# Nanobody substitutions against an HxlR family regulator

The target is an HxlR family transcriptional regulator from Eubacteriales.

Target sequence: MIHIEQETYDCPVEALANLLGKKWIATIICTIKNEKKRFGELEKELDGCTRKMLTQQLDLLMKQEIVLNQKEVNGNSIESHYYLSEKGLTLLPLVEEMIAWGSNNLKCDKSGRY

Starting nanobody, numbered sequentially along the chain: EVQLVESGGGVVQPGGSLRLSCAASGFTFSNYNMYWYRQAAGIERELIASINQLGRASYVDSVKGRFTISRDNSENTMYLQMNSLRAEDTGLYYCAKDLKPYGIVPDDFELDLYWGQGTLVTVSS

Predicted structure:
């Protein structure tokens, strides 16, 4: 049984849509892609995403095992890197298709917001 | 209650091998990055190897090719296979885990760790 913010879902599409509909989730997935990113790199690439918000959304993605963390040893120091798991990599093309469909089929306001 | 219990330390001649174990309990082991540190007399603890949830490992240069970190999530145990041991490998070896699951920290370079008690490895003639 999974507690995702005290909610459960009967429908897999509803569960996925709820996850991907959370602020920054889809953008984080698309920003990481097939790469590995440090927290500071994500923060710089996600204009308008606060450290608090990035931390919360990464925690959610890692609870779902979509994003994983690796501590890399570099000389005598350690760096924390985030990357997409195999599950996350299979999700990436679905997110890209959702973005393409939304861009082509949904109305946005004069500033380009939906 | 969280526990990390190291074992497998001992006295070995140069060129020998040892296998350390870290038995974990009191938390969901498979959700955590795990680490081996060592501490020689008069020196701060140094990270020697890390392993993430899926077994992806990283090593300090001085042990690459000689040491292998691994984990068995079904047995809640992490291992360090140490081969070709040298005198400078002598020290107290600690198992460690992140305080939070999944390894998230909003600082690229800091770790916040829970430590085991250590197991002594002595490499001498």
């Amino acid at each position: 049984m999974i507690h995702i913010e005290q909610e459960t879902y009967d429908c897999p599409v509803e569960a996925l849509a709820n996850l991907l509909g959370k602020k920054w989730i889809a953008t984080i997935i698309c920003t990481i892609k097939n790469e590995k990113k440090r927290f500071g790199e994500l923060e710089k690439e996600l204009d308008g995403c606060t450290r608090k918000m990035l931390t919360q959304q990464l925690d959610l993605l890692m609870k779902q095992e979509i994003v994983l963390n690796q501590k890399e040893v570099n000389g005598n120091s350690i760096e924390s890197h985030y990357y997409l798991s195999e599950k996350g990599l299979t999700l990436l093309p679905l997110v890209e298709e959702m973005i393409a469909w939304g861009s082509n089929n949904l109305k946005c306001d004069k500033s380009g917001r939906y | 209650e969280v526990q990390l219990v190291e074992s497998g330390g001992g006295v070995v001649q140069p060129g020998g091998s040892l296998r350390l174990s870290c038995a974990a309990s009191g938390f969901t082991f498979s959700n955590y990055n795990m680490y081996w540190y060592r501490q020689a007399a008069g020196i701060e603890r140094e990270l020697i190897a890390s392993i993430n949830q899926l077994g992806r490992a990283s090593y300090v240069d001085s042990v690459k090719g000689r040491f292998t970190i691994s984990r068995d999530n079904s047995e809640n145990t992490m291992y360090l296979q140490m081969n070709s041991l040298r005198a400078e490998d002598t020290g107290l070896y600690y198992c460690a885990k992140d305080l939070k699951p999944y390894g998230i920290v909003p600082d690229d370079f800091e770790l916040d760790l829970y430590w085991g008690q250590g197991t002594l490895v002595t490499v001498s003639s």

All structures here, and all verdicts on whether a substitution strengthens, weakens or maintains binding, are computed rather than measured.

## N33G

Problem: Asn33, in the binder's CDR1, hydrogen bonds to target Asn69. What happens when N33G removes its side chain?

Solution: Predicted binding is much weaker, and the starting design remains the running best. The variant cannot be placed reliably on the target, so its contacts are unknown. Losing the hydrogen bond is a likely cause, and glycine may also loosen the loop.

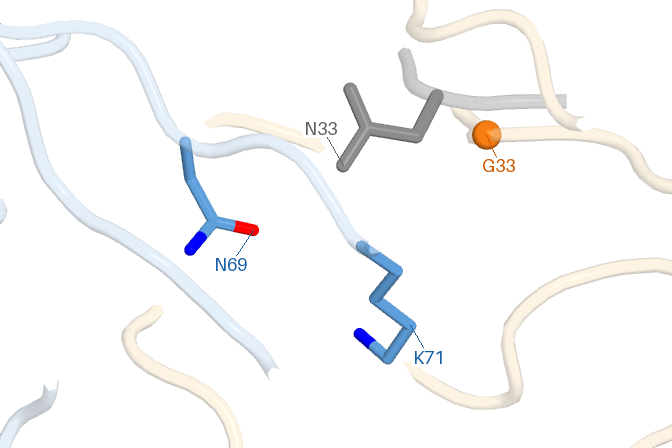
N33G near target Asn69 and Lys71, with the old side chain in gray, the new residue in orange and target residues in blue. Here and below, any dashes link polar atoms that lie close in one sampled model; the text counts only contacts that most of the models share.

## D108Y

Problem: Asp108, in the binder's CDR3, rests against target Arg38 and forms a salt bridge with it. It also hydrogen bonds to the target backbone at Phe39, Gly40 and Ser80. How does an aromatic ring fare here, with D108Y?

Solution: The variant is predicted to bind far worse, and no trustworthy model of the complex emerges. Tyrosine lacks the negative charge and is probably too bulky for a site that suits a compact carboxylate.

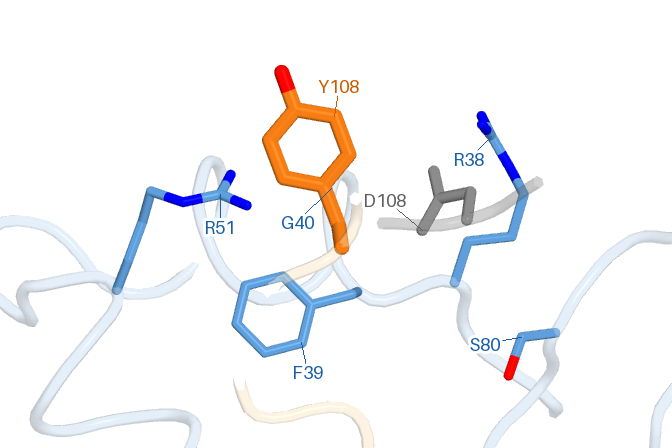
D108Y laid onto the earlier design's pose, with target Arg38, Phe39, Gly40, Arg51 and Ser80.

## G103S

Problem: The backbone of binder Gly103, in CDR3, hydrogen bonds to target Asn69 and Lys71. What does G103S do by adding a small polar side chain?

Solution: Binding is predicted to be much weaker, with no clear binding arrangement. The loop may lie too close to the target to fit a side chain, or it may need backbone angles that glycine adopts most easily.

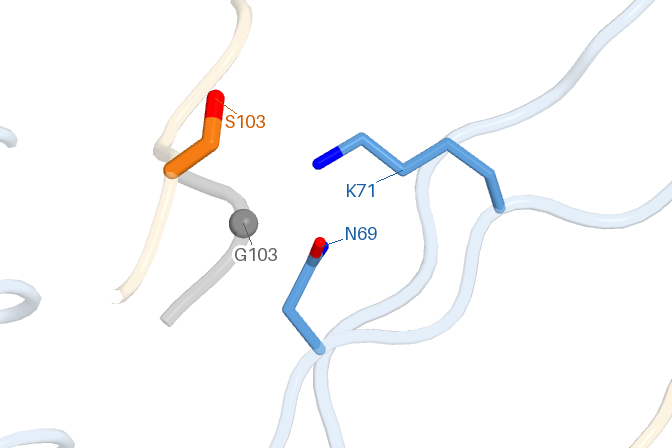
G103S beside target Asn69 and Lys71.

## G103A

Problem: G103A gives the same binder glycine just a methyl group, next to its backbone bonds with target Asn69 and Lys71. Does alanine behave differently from serine?

Solution: This variant is also predicted to bind far more weakly than the running best, and its placement is equally uncertain. Serine's hydroxyl therefore seems not to be the issue. Even the smallest added side chain appears to disturb this part of the loop.

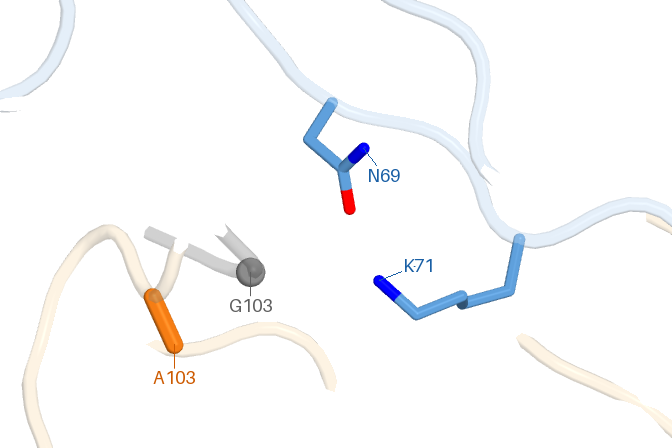
G103A beside target Asn69 and Lys71.

## F109E

Problem: Phe109, in the binder's CDR3, lies against target Glu79. What follows when F109E trades the ring for a negative charge?

Solution: Predicted binding is much stronger, and the variant becomes the running best. Glu109 forms a salt bridge with target Arg51. Nearby, binder Pro106 now packs against that arginine, and binder Ile104 reaches target Phe39. A charge pair probably suits this polar patch better than a hydrophobic ring does, and it may help seat the rest of the loop.

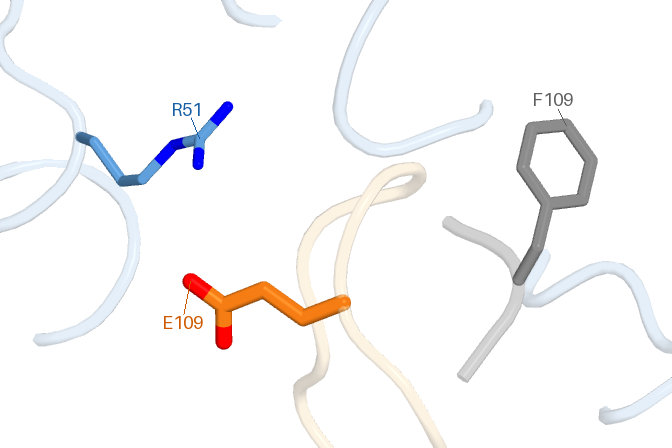
F109E and target Arg51, with the old binder laid onto the new pose.

## S50G

Problem: Binder Ser50, in CDR2, hydrogen bonds to the backbone of target Lys71, which lies in a strand. With Glu109 now in place, what is the effect of S50G?

Solution: The variant is predicted to bind much worse. Gly50 makes no lasting contact with the target. Binder Ser58 shifts its hydrogen bond from the backbone of target Val73 to that of Lys71, while binder Asp98 and Leu111 also pick up contacts with the lysine. These apparently cannot replace a small hydroxyl well placed along the strand.

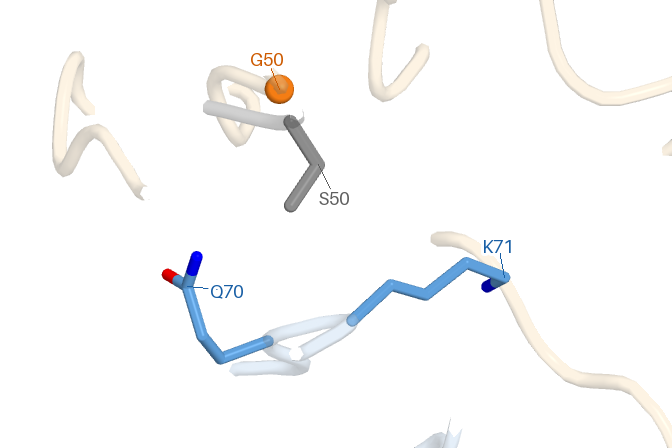
S50G near target Gln70 and Lys71.

## Q53R

Problem: Gln53, in the binder's CDR2, only grazes target Met62 and Leu68. How does the longer, positively charged side chain of Q53R compare?

Solution: It is predicted to bind more tightly, so Q53R joins F109E in the running best. Arg53 hydrogen bonds to the backbone of target Met62 and forms a salt bridge with target Glu65. Binder Leu111 also settles against target Lys71. Arginine's reach and charge likely give a lightly used position useful polar partners.

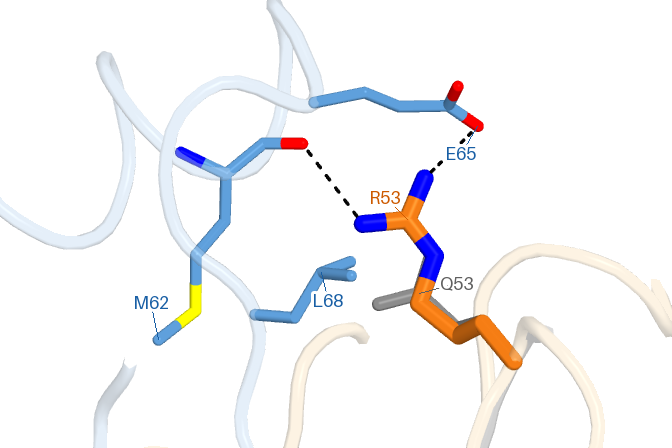
Q53R with target Met62, Glu65 and Leu68.

## S58F

Problem: Binder Ser58, in CDR2, touches target Glu72 and hydrogen bonds to the backbone of target Val73. What happens when S58F puts a large ring there?

Solution: Predicted binding is weaker. Phe58 spreads across target Gln70, Glu72 and Val73, but the hydrogen bond is gone. Other hydrogen bonds rearrange, with binder Gly103 switching from target Lys71 to Asn69. The wider packing seems not to make up for the lost bond and the shifted fit.

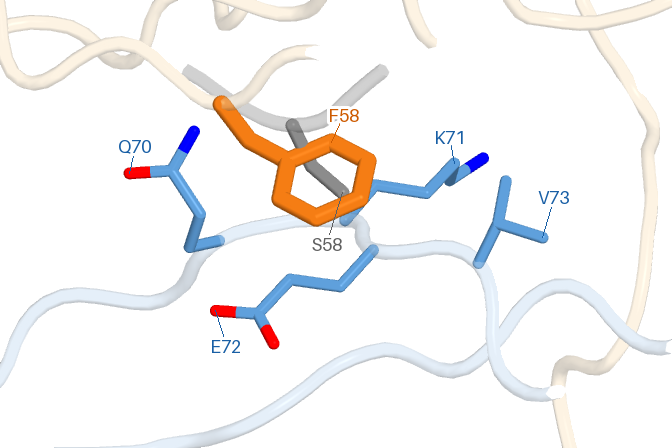
S58F alongside target Gln70, Lys71, Glu72 and Val73.

## Y102L

Problem: Tyr102, in the binder's CDR3, lies on a target helix, covering Asp59, Met62 and Lys63. How does an aliphatic side chain fare, with Y102L?

Solution: This variant is predicted to bind far more weakly. Leu102 still touches Met62 and Lys63 but misses Asp59. Further along the loop, binder Ile104 leaves target Phe39, and binder Glu109 loses its salt bridge to target Arg51. The broad tyrosine ring may both cover the helix and hold CDR3 in position.

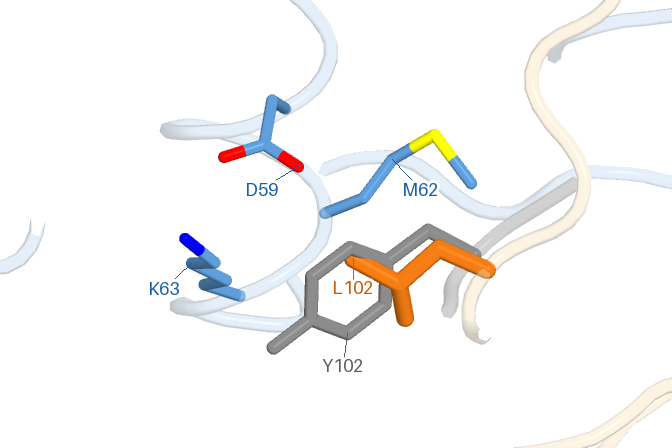
Y102L with target Asp59, Met62 and Lys63.

## R56Y

Problem: In the running best, binder Arg56 of CDR2 leans on target Gln70 and Tyr83. What does R56Y change?

Solution: The variant is predicted to bind worse. Tyr56 packs against target Gln70 and Glu72 and hydrogen bonds to them, but it does not reach Tyr83. Binder Leu111 also loses contact with target Lys71. The lost packing, or arginine's charge, may be worth more than the new hydrogen bonds.

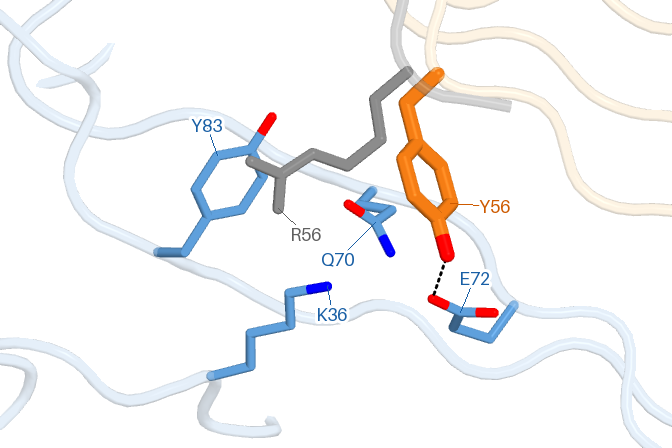
R56Y among target Lys36, Gln70, Glu72 and Tyr83.

## Y35P

Problem: Binder Tyr35, in CDR1, sits against target Lys71. What is the result of introducing proline with Y35P?

Solution: Predicted binding is far weaker, and the modelled complex is too uncertain to interpret. Proline removes the ring that meets the lysine. It also restricts the backbone and lacks an amide hydrogen, so it may disturb the nanobody's own fold.

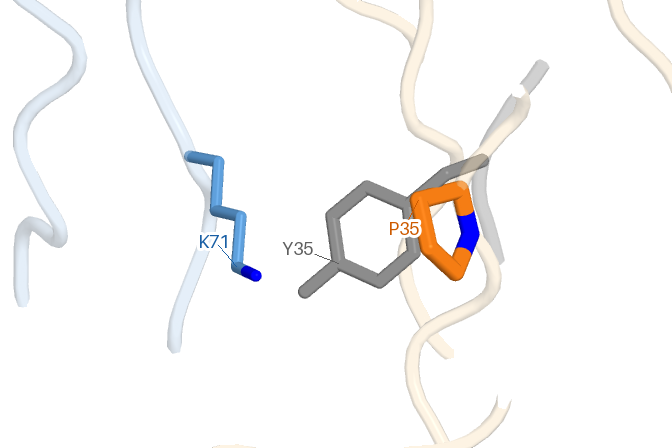
Y35P next to target Lys71.

## S58N

Problem: S58N offers a polar replacement for binder Ser58, which contacts target Glu72 and bonds to the backbone of target Val73. How does asparagine compare?

Solution: It is predicted to bind more weakly than the running best. Asn58 keeps the same contacts, so they do not explain the difference. Taken with S58F, the result suggests that serine's small size matters here.

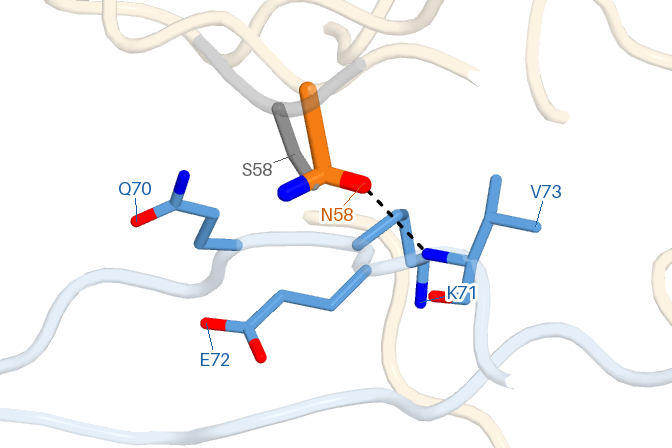
S58N alongside target Gln70, Lys71, Glu72 and Val73.

## P106S

Problem: Pro106, in the binder's CDR3, nestles against target Phe39 and Arg51. What happens when P106S makes this position polar and more flexible?

Solution: Binding is predicted to be much weaker. Ser106 has no consistent partner on the target, and its binder neighbours lose contacts too: Tyr102 with target Asp59, Gly103 with target Lys71, and Ile104 with target Phe39. Binder Ser50 gains a hydrogen bond to target Gln70. Proline probably supplies both a packing surface and the stiffness that keeps CDR3 in shape.

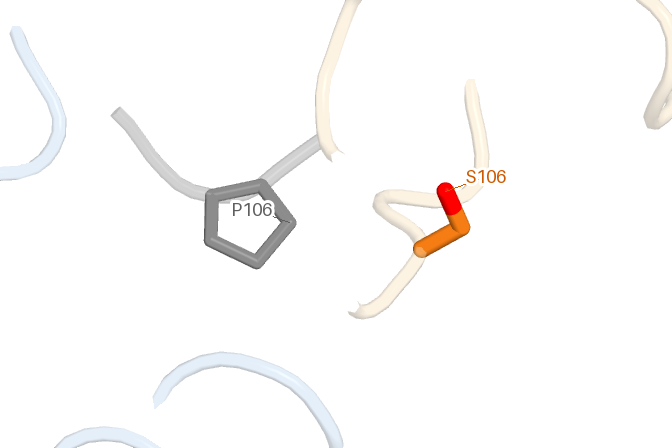
P106S, with the old binder laid onto the new pose and no target residue close enough to draw.

## N52F

Problem: Binder Asn52, in CDR2, hydrogen bonds to target Tyr83 and to the backbone of target Asn69. How does the interface respond to N52F?

Solution: The variant is predicted to bind much worse and finds no convincing position on the target. Phenylalanine's side chain cannot make those hydrogen bonds, and it likely crowds a spot where CDR2 comes close to the target's strands.

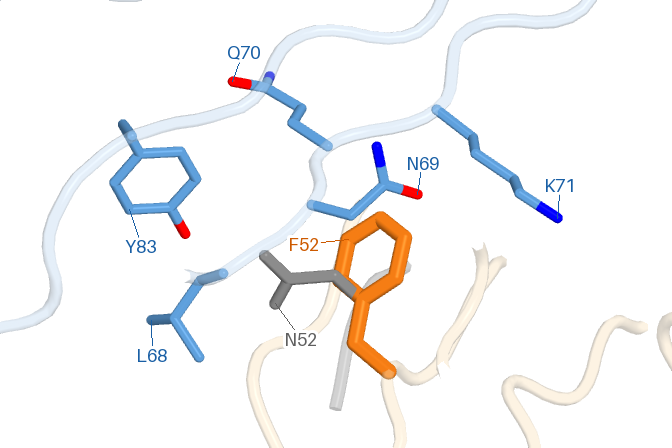
N52F with target Leu68, Asn69, Gln70, Lys71 and Tyr83.

## A57S

Problem: Ala57, in the binder's CDR2, uses its backbone to hydrogen bond to target Gln70. Does the hydroxyl added by A57S make a difference?

Solution: Predicted binding is essentially unchanged, and the running best keeps alanine. Ser57 makes the same backbone bond, which presumably works equally well with either small side chain.

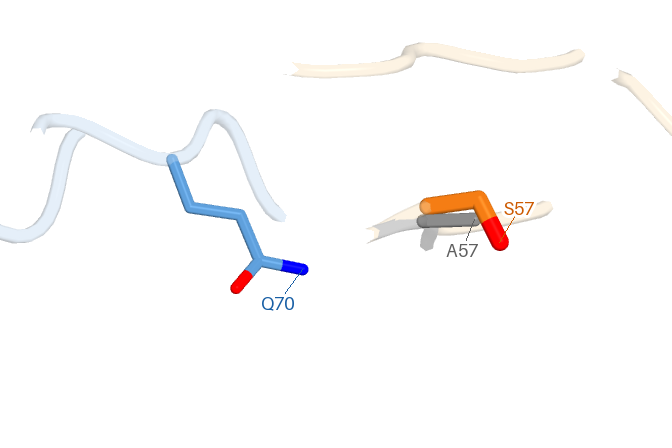
A57S next to target Gln70.

## L54V

Problem: Binder Leu54, in CDR2, makes a hydrophobic contact with target Leu68. What comes of shortening it with L54V?

Solution: The variant is predicted to bind better and becomes the running best. Val54 still rests on Leu68, so the contacts offer no clear explanation. A shorter, less flexible side chain may simply fit more comfortably.

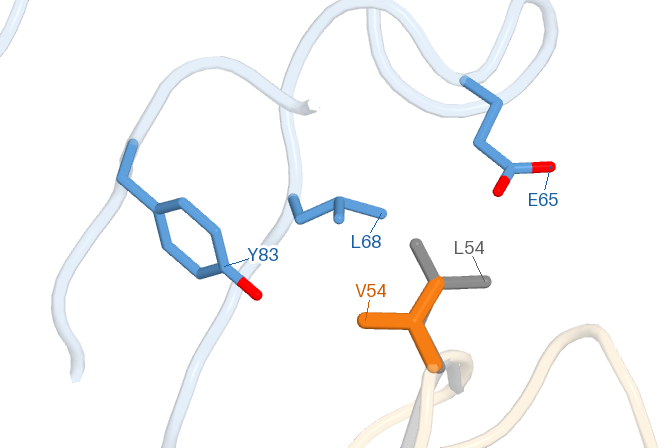
L54V with target Glu65, Leu68 and Tyr83.

## F109E, Q53R and L54V together

The best design overall carries F109E, Q53R and L54V. It is predicted to bind much more tightly than the starting nanobody, and its interface is modelled with confidence.

Final sequence: EVQLVESGGGVVQPGGSLRLSCAASGFTFSNYNMYWYRQAAGIERELIASINRVGRASYVDSVKGRFTISRDNSENTMYLQMNSLRAEDTGLYYCAKDLKPYGIVPDDEELDLYWGQGTLVTVSS

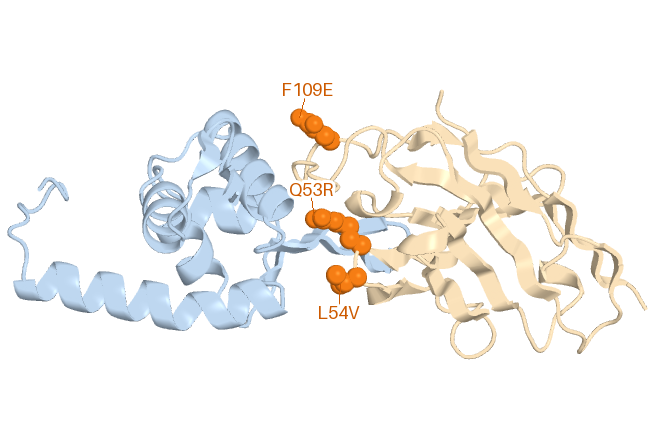
The final complex, with the target in pale blue, the binder in pale orange and the side chains changed by F109E, Q53R and L54V as orange spheres.

## What this target wants from a binder

In the binder's CDR3, the predictions favor a well-defined shape followed by negative charge. Tyr102 and Ile104 cover the target helix around Asp59 and Met62, while Ile104 and Pro106 meet target Phe39. The preferred residues are the aromatic tyrosine at 102, glycine at 103 and proline at 106. Acidic side chains suit 108 and 109, near the target's arginines. In the final model both form salt bridges with target Arg51, although Asp108 starts out paired with target Arg38.

Along the target strand from Leu68 to Val73, the predictions favor small polar binder residues: Asn33, Ser50, Asn52 and Ser58, most of them bonding to the target's backbone. Around them, binder Tyr35 lies against target Lys71, binder Arg56 against target Tyr83, and a compact valine at 54 against target Leu68. Arginine suits binder position 53, where it reaches the backbone of target Met62, though its salt bridge to target Glu65 is absent from the final model. Binder position 57 accepts alanine or serine.

The predictions argue against enlarging binder residues 52, 58 or 103, removing the side chains at 33 or 50, placing proline at 35, or swapping the charged residues at 56 and 108 for tyrosine. They also disfavor giving up the rings at 102 and 106, where a single substitution costs contacts elsewhere along the loop.